User: The target is a ChsH2 C-terminal OB-fold domain-containing protein from Actinomycetes.

Target sequence: MTNETVTPWNKPRPNIDTDSEEFWEGLKRHELLLWTCKECNASYWPKSFCINHDNEPFAANCEWKASSGYGRIYSMNRHEYAFHAGFKEDVPYFYALVELDEGPVISSTIVGEQPTDPIRDIGRRVRIVFEDHPDAGFTLPRWELVSE

Starting minibinder: DPHRRYWEREIEVDGVRFTVDVEYDSEYGVWIGVVLFPVRYARLLFDIADATLALLKEMAGADDANSFTRIRPESDEIIRVTVIIRPIRPGDNQ

In silico complex, binder last:
Amino acid sequence: MTNETVTPWNKPRPNIDTDSEEFWEGLKRHELLLWTCKECNASYWPKSFCINHDNEPFAANCEWKASSGYGRIYSMNRHEYAFHAGFKEDVPYFYALVELDEGPVISSTIVGEQPTDPIRDIGRRVRIVFEDHPDAGFTLPRWELVSE
Amino acid sequence: DPHRRYWEREIEVDGVRFTVDVEYDSEYGVWIGVVLFPVRYARLLFDIADATLALLKEMAGADDANSFTRIRPESDEIIRVTVIIRPIRPGDNQ
Repeated sequence: MTNETVTPWNKPRPNIDTDSEEFWEGLKRHELLLWTCKECNASYWPKSFCINHDNEPFAANCEWKASSGYGRIYSMNRHEYAFHAGFKEDVPYFYALVELDEGPVISSTIVGEQPTDPIRDIGRRVRIVFEDHPDAGFTLPRWELVSE
Repeated sequence: DPHRRYWEREIEVDGVRFTVDVEYDSEYGVWIGVVLFPVRYARLLFDIADATLALLKEMAGADDANSFTRIRPESDEIIRVTVIIRPIRPGDNQ
């Protein structure tokens, strides 16, 4: 029987729990959900109390709200040093933080054109790209540089 | 080069002092910090990068900045940390 053509996902899996389940379901709908205060529109990821209403337990006046899906490269990191002679399998790696238009700063993987010039590329505009993995049961957020 | 300025500064990480070579490039509005240190301090490399970032923000008079960090071997015995920042001015990201 060959009705299972899907290869098992062999990379680290996202940690999906009760507090993040709606966020991951949102990604499958191609929505980047942020935990957002209904009073002041401050946004968070993961869930957090609103710092502007810190007398509210567990941010009771918050809800998941879709992000615009836009941001800017906040920081870029290129790591080329291996701590051990035990092979350079982990280097080099490139990693970025994106500051969303809504405020949260999140870990990000840039796809497509890579930001290779740190002087020109730090602070550049990015937008979300949804990377669907239906055989593994999740969608991952990726980011791409906005043209111009 | 008339649009570049240079300084030497010091940072302290885990009781150890490191020299930071600092450059400001007015053509691009960026601050650059470079630390060269022996591999025996490799366990401190992220703390050195963080302290360098903080120093650059202080010298720039900036509360917030976009940044780039590169960590690489300079030689078998020396590690190079390079931090570049561009200060974020009020309104630039709004």

All structures are computer models, and the effects on binding are predicted from them rather than measured.

With this binder as the template, what do D64E, A65V and R70K do?

Advisor: Predicted affinity falls sharply. In the template, D64 hydrogen-bonds to target Y74, A65 grazes that ring, and R70 forms a salt bridge with target E80. The mutant cannot be placed reliably on the target, so its contacts offer no explanation.

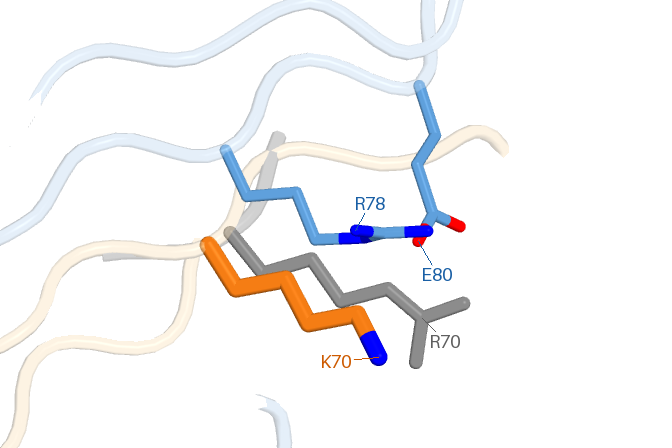
R70K is shown near target R78 and E80, with the old side chain gray, the new one orange and target residues blue. Here and below, any dashes link polar atoms that lie close in one sampled model; only those that persist from model to model count as bonds in the text.

User: What about F68W, R72Q and P73A?

Advisor: Predicted binding is reduced. W68 keeps the contacts of F68 with target M76 and P118 but loses R78. Q72 still meets target E80, while A73 retains target Y81 and gives up E80. Binder R70 gains packing against E80, but binder F46 leaves target F83, so thinner packing overall may be responsible.

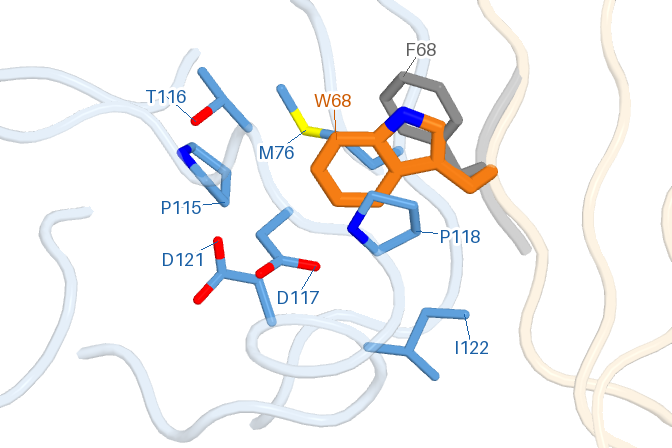
F68W is shown with target residues including M76, P118 and I122.

User: How do A65W and S67D fare?

Advisor: They greatly reduce predicted binding. W65, like the alanine, hardly reaches target Y74. D67 preserves the backbone hydrogen bonds to target Y74 and M76 and adds a bond to S75. However, the binder's first helix loses contacts with target Y81 and F83, which may outweigh that gain.

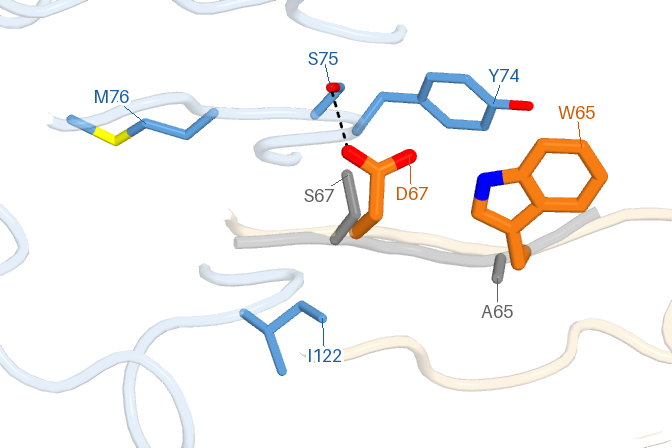
S67D and A65W are shown with target Y74, S75, M76 and I122.

User: And F68M, R70L and I71F?

Advisor: Predicted affinity falls steeply. All three sit on binder strand 4, which pairs with a target strand. In the template, I71 makes backbone hydrogen bonds to target R78 and E80 and rests against H79. No dependable bound arrangement emerges for the mutant, leaving the cause open.

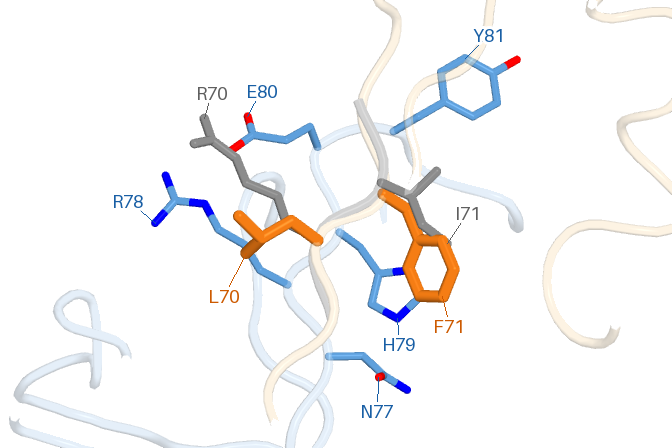
I71F and R70L are shown beside target N77 through Y81.

User: What happens with T69H and P73E?

Advisor: Predicted affinity falls. H69 keeps the strand pairing and adds a hydrogen bond to target N77. E73 loses the proline's contact with target E80, possibly through repulsion between the acids, and binder L45 comes away from target Y81.

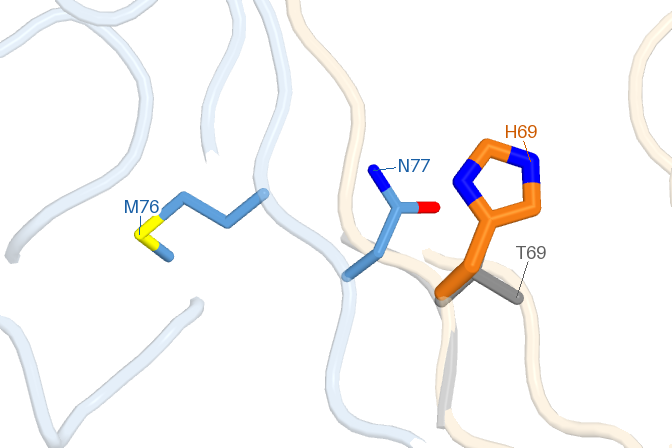
T69H is shown with target M76 and N77.

User: What about Y28L and F68Y?

Advisor: Predicted binding is improved, and this mutant becomes the template. Loop residue L28 lies against target I119, as the tyrosine did. Y68 keeps an aromatic ring against target M76 and P118, a reasonable match for these nonpolar residues, though contact with R78 drops out. The contacts do not explain the gain or show which edit supplies it.

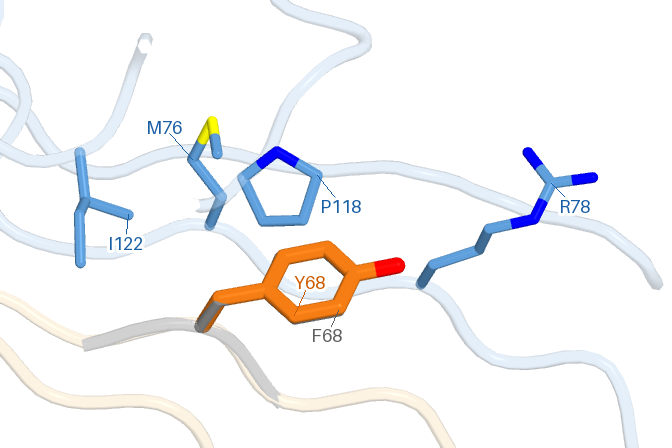
F68Y is shown with target M76, R78, P118 and I122.

User: How do A42R, L45N and D64E compare with that template?

Advisor: Predicted binding is much reduced, with no reliable placement of the binder. In the template's helix, A42 and L45 sit against target Y81 and F83. Charged or polar replacements plausibly suit those rings poorly, although D64E, beside target Y74, could also contribute.

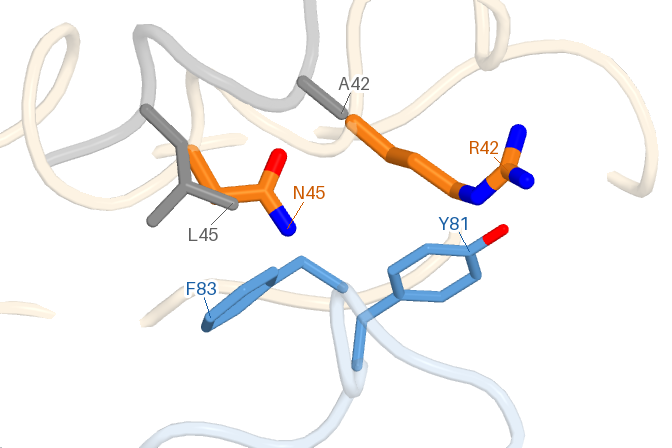
A42R and L45N are shown with target Y81 and F83.

User: And L28N, R43H and R70E?

Advisor: Predicted affinity rises, and all three edits enter the template. N28 still contacts target I119, and H43 stays at the fringe of target F83. R70 had a salt bridge to target E80 but lay against the positive target R78. E70 gives up both interactions and is itself near the negative E80. Relief of repulsion from R78 might help, but one like-charge pairing replaces another, and no edit is isolated.

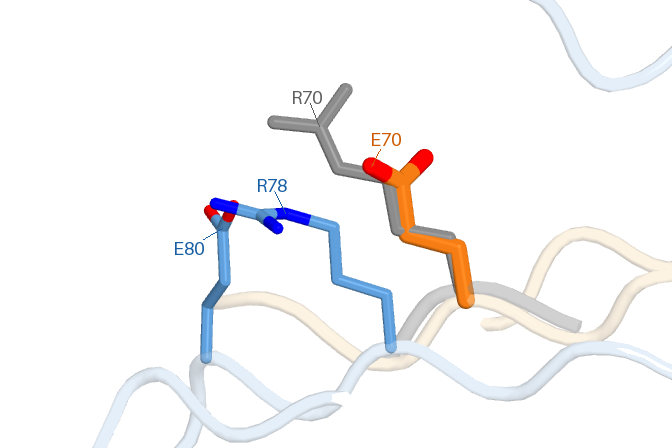
R70E is shown with target R78 and E80.

User: What do L45N, I84V and R86Y do?

Advisor: They reduce predicted binding, and the binder sits differently. N45 bonds to the backbone of target T116 instead of covering Y81 and F83. V84 lacks the isoleucine's contacts with target P118 and I119. Y86 bonds to target H79, whereas R86 reached the backbone of target I119 and I122. Losing these separate anchors may explain the shift.

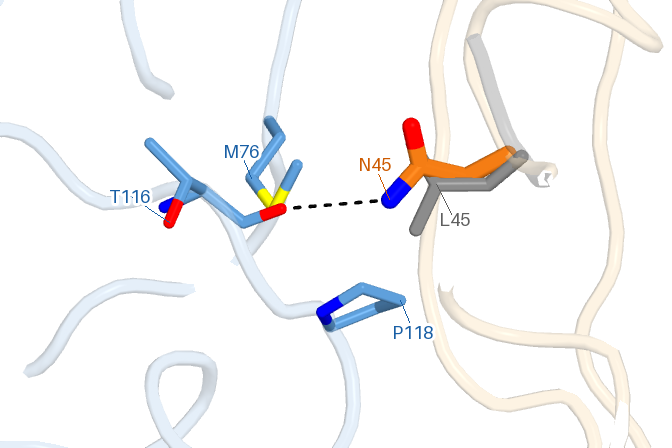
L45N is shown with target M76, T116 and P118, with the old binder overlaid on the new pose.

User: How about N28L, V39W and Y68M?

Advisor: There is a large fall in predicted affinity, and the mutant's position on the target is uncertain. L28 was tolerated in an earlier template, so the other edits seem likelier causes. Y68M removes a ring that now contacts target M76, R78 and P118, while V39W adds bulk to a loop that only brushed target Y81.

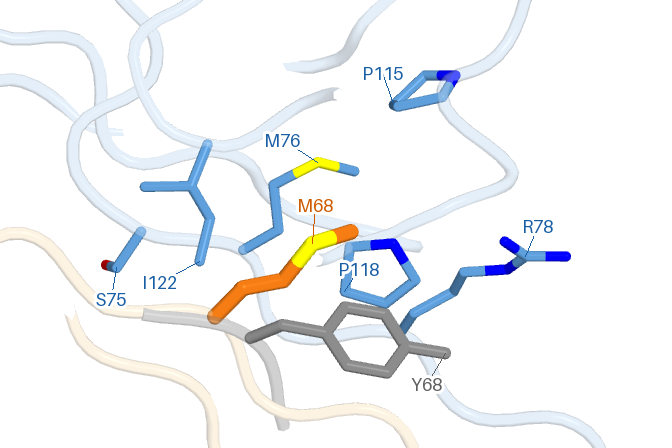
Y68M is shown with target residues including M76, R78 and P118.

User: What follows from D64E and A65L?

Advisor: Predicted binding is reduced. D64 both touches and hydrogen-bonds to target Y74, whereas E64 finds no lasting partner. L65 remains as peripheral as the alanine, and binder I88 also loses Y74. The shorter acid may fit this spot better, though the leucine could share the blame.

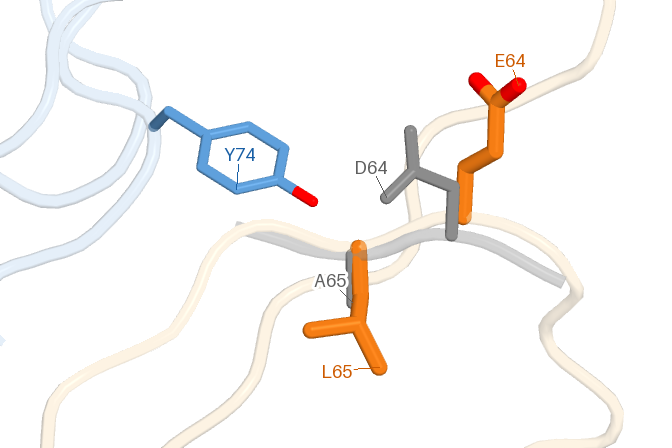
D64E and A65L are shown beside target Y74.

User: And A42I with R86V?

Advisor: Predicted affinity drops a long way. I42 keeps the alanine's contacts with target Y81 and F83, but nearby binder L45 loses Y81. V86 cannot make the arginine's hydrogen bonds to the backbone of target I119 and I122. Binder N66 and I84 also lose target G123 and I119, respectively. Crowding at the helix and the missing bonds could both matter.

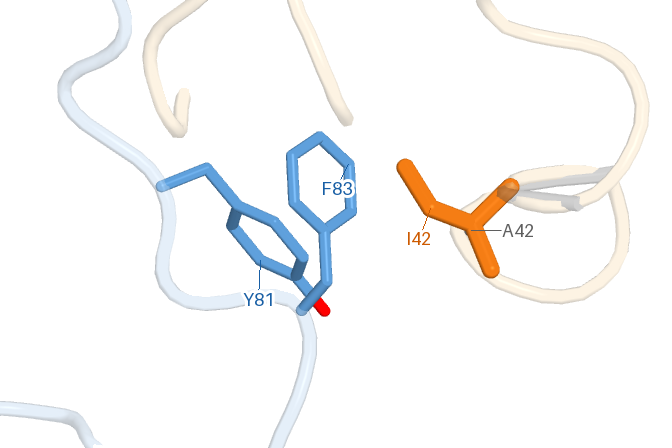
A42I is shown with target Y81 and F83.

User: How do L45M and A65V fare?

Advisor: Predicted binding is essentially unchanged, and the template stays. M45 holds target Y81 but no longer F83. V65, like the alanine, only skims target Y74, and binder D64 loses its packing against that ring. These nonpolar replacements appear tolerable together.

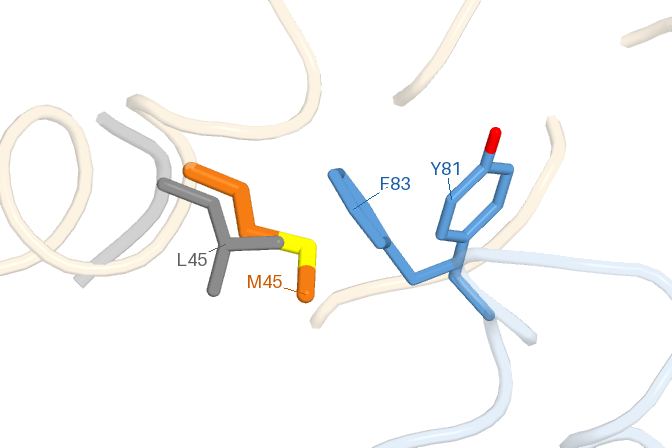
L45M is shown with target Y81 and F83.

User: What about Y68L and R72H?

Advisor: Predicted affinity falls heavily, and no trustworthy complex emerges. The template has Y68 against target M76, R78 and P118, and R72 against target E80. Leucine may be unable to cover the surface that a flat ring does, but its effect cannot be separated from that of R72H.

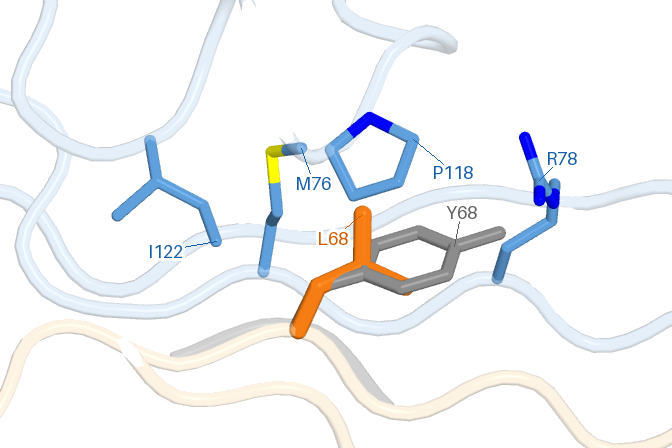
Y68L is shown with target M76, R78, P118 and I122.

User: What happens with A65P and I85M?

Advisor: Predicted binding is severely reduced, with no clear binding arrangement. A65 and I85 make only glancing contact with target Y74 and I122, respectively, so lost packing explains little. Proline lacks a backbone NH and restricts the chain, so it may distort strand 4.

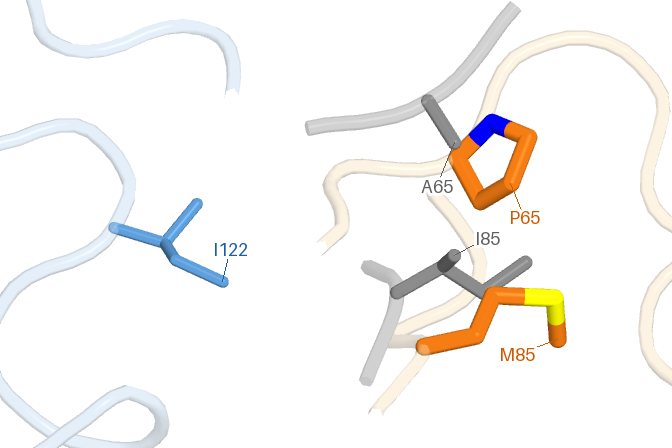
A65P and I85M are shown with target I122.

User: And N66L with R86I?

Advisor: Predicted affinity falls. L66 rests against target R72, Y74 and I122 but loses the asparagine's hydrogen bond to the Y74 backbone. I86 still touches target I122, without the arginine's bonds to the target backbone. Binder Y68 gains target I122, while binder I84 and I88 lose target I119 and Y74. The new packing apparently does not compensate.

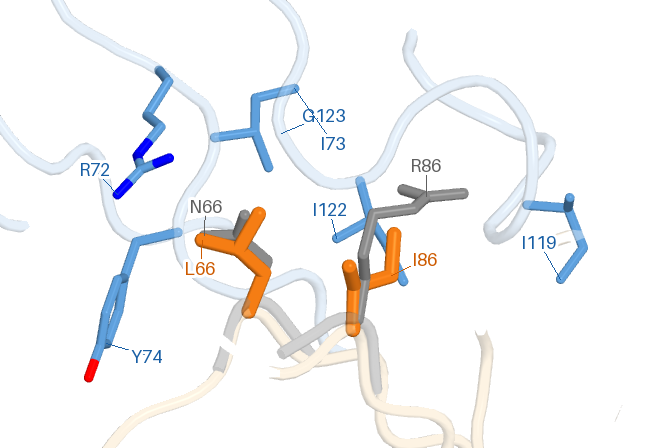
N66L and R86I are shown with target residues including R72, Y74, I119 and I122.

User: Which design is best overall, and what does this target want?

Advisor: The current template is best, with predicted binding greatly improved over the start. It carries Y28N, R43H, F68Y and R70E.

Final sequence: DPHRRYWEREIEVDGVRFTVDVEYDSENGVWIGVVLFPVRYAHLLFDIADATLALLKEMAGADDANSYTEIRPESDEIIRVTVIIRPIRPGDNQ

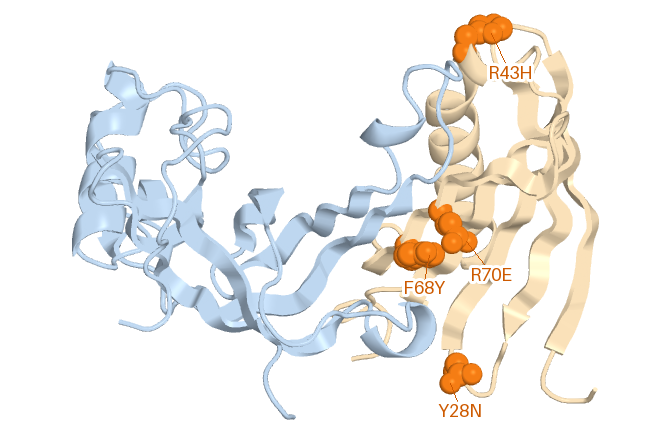
The whole final complex is shown with the target pale blue, the binder pale orange and side chains that differ from the start as orange spheres.

The predictions favor an intact binder strand whose S67, T69 and I71 pair with the target backbone from Y74 to E80, with P73 against target E80 and Y81. They favor tyrosine at binder position 68 over target M76 and P118, and a nonpolar helix face of small A42, L45 or M45, and F46 against target H79, Y81 and F83. Binder I84 covers target P118 and I119.

Polar side chains are favored where they make specific hydrogen bonds: binder D64 to target Y74, and binder N66 and R86 to the target backbone. Glutamate is accepted at binder position 70, so the starting salt bridge appears dispensable.

Because the edits come in groups, individual preferences remain inferences. The predictions argue against methionine, leucine or tryptophan at binder position 68, polar residues on the helix face, glutamate at 64, proline at 65, and trading N66 or R86 for hydrophobic side chains.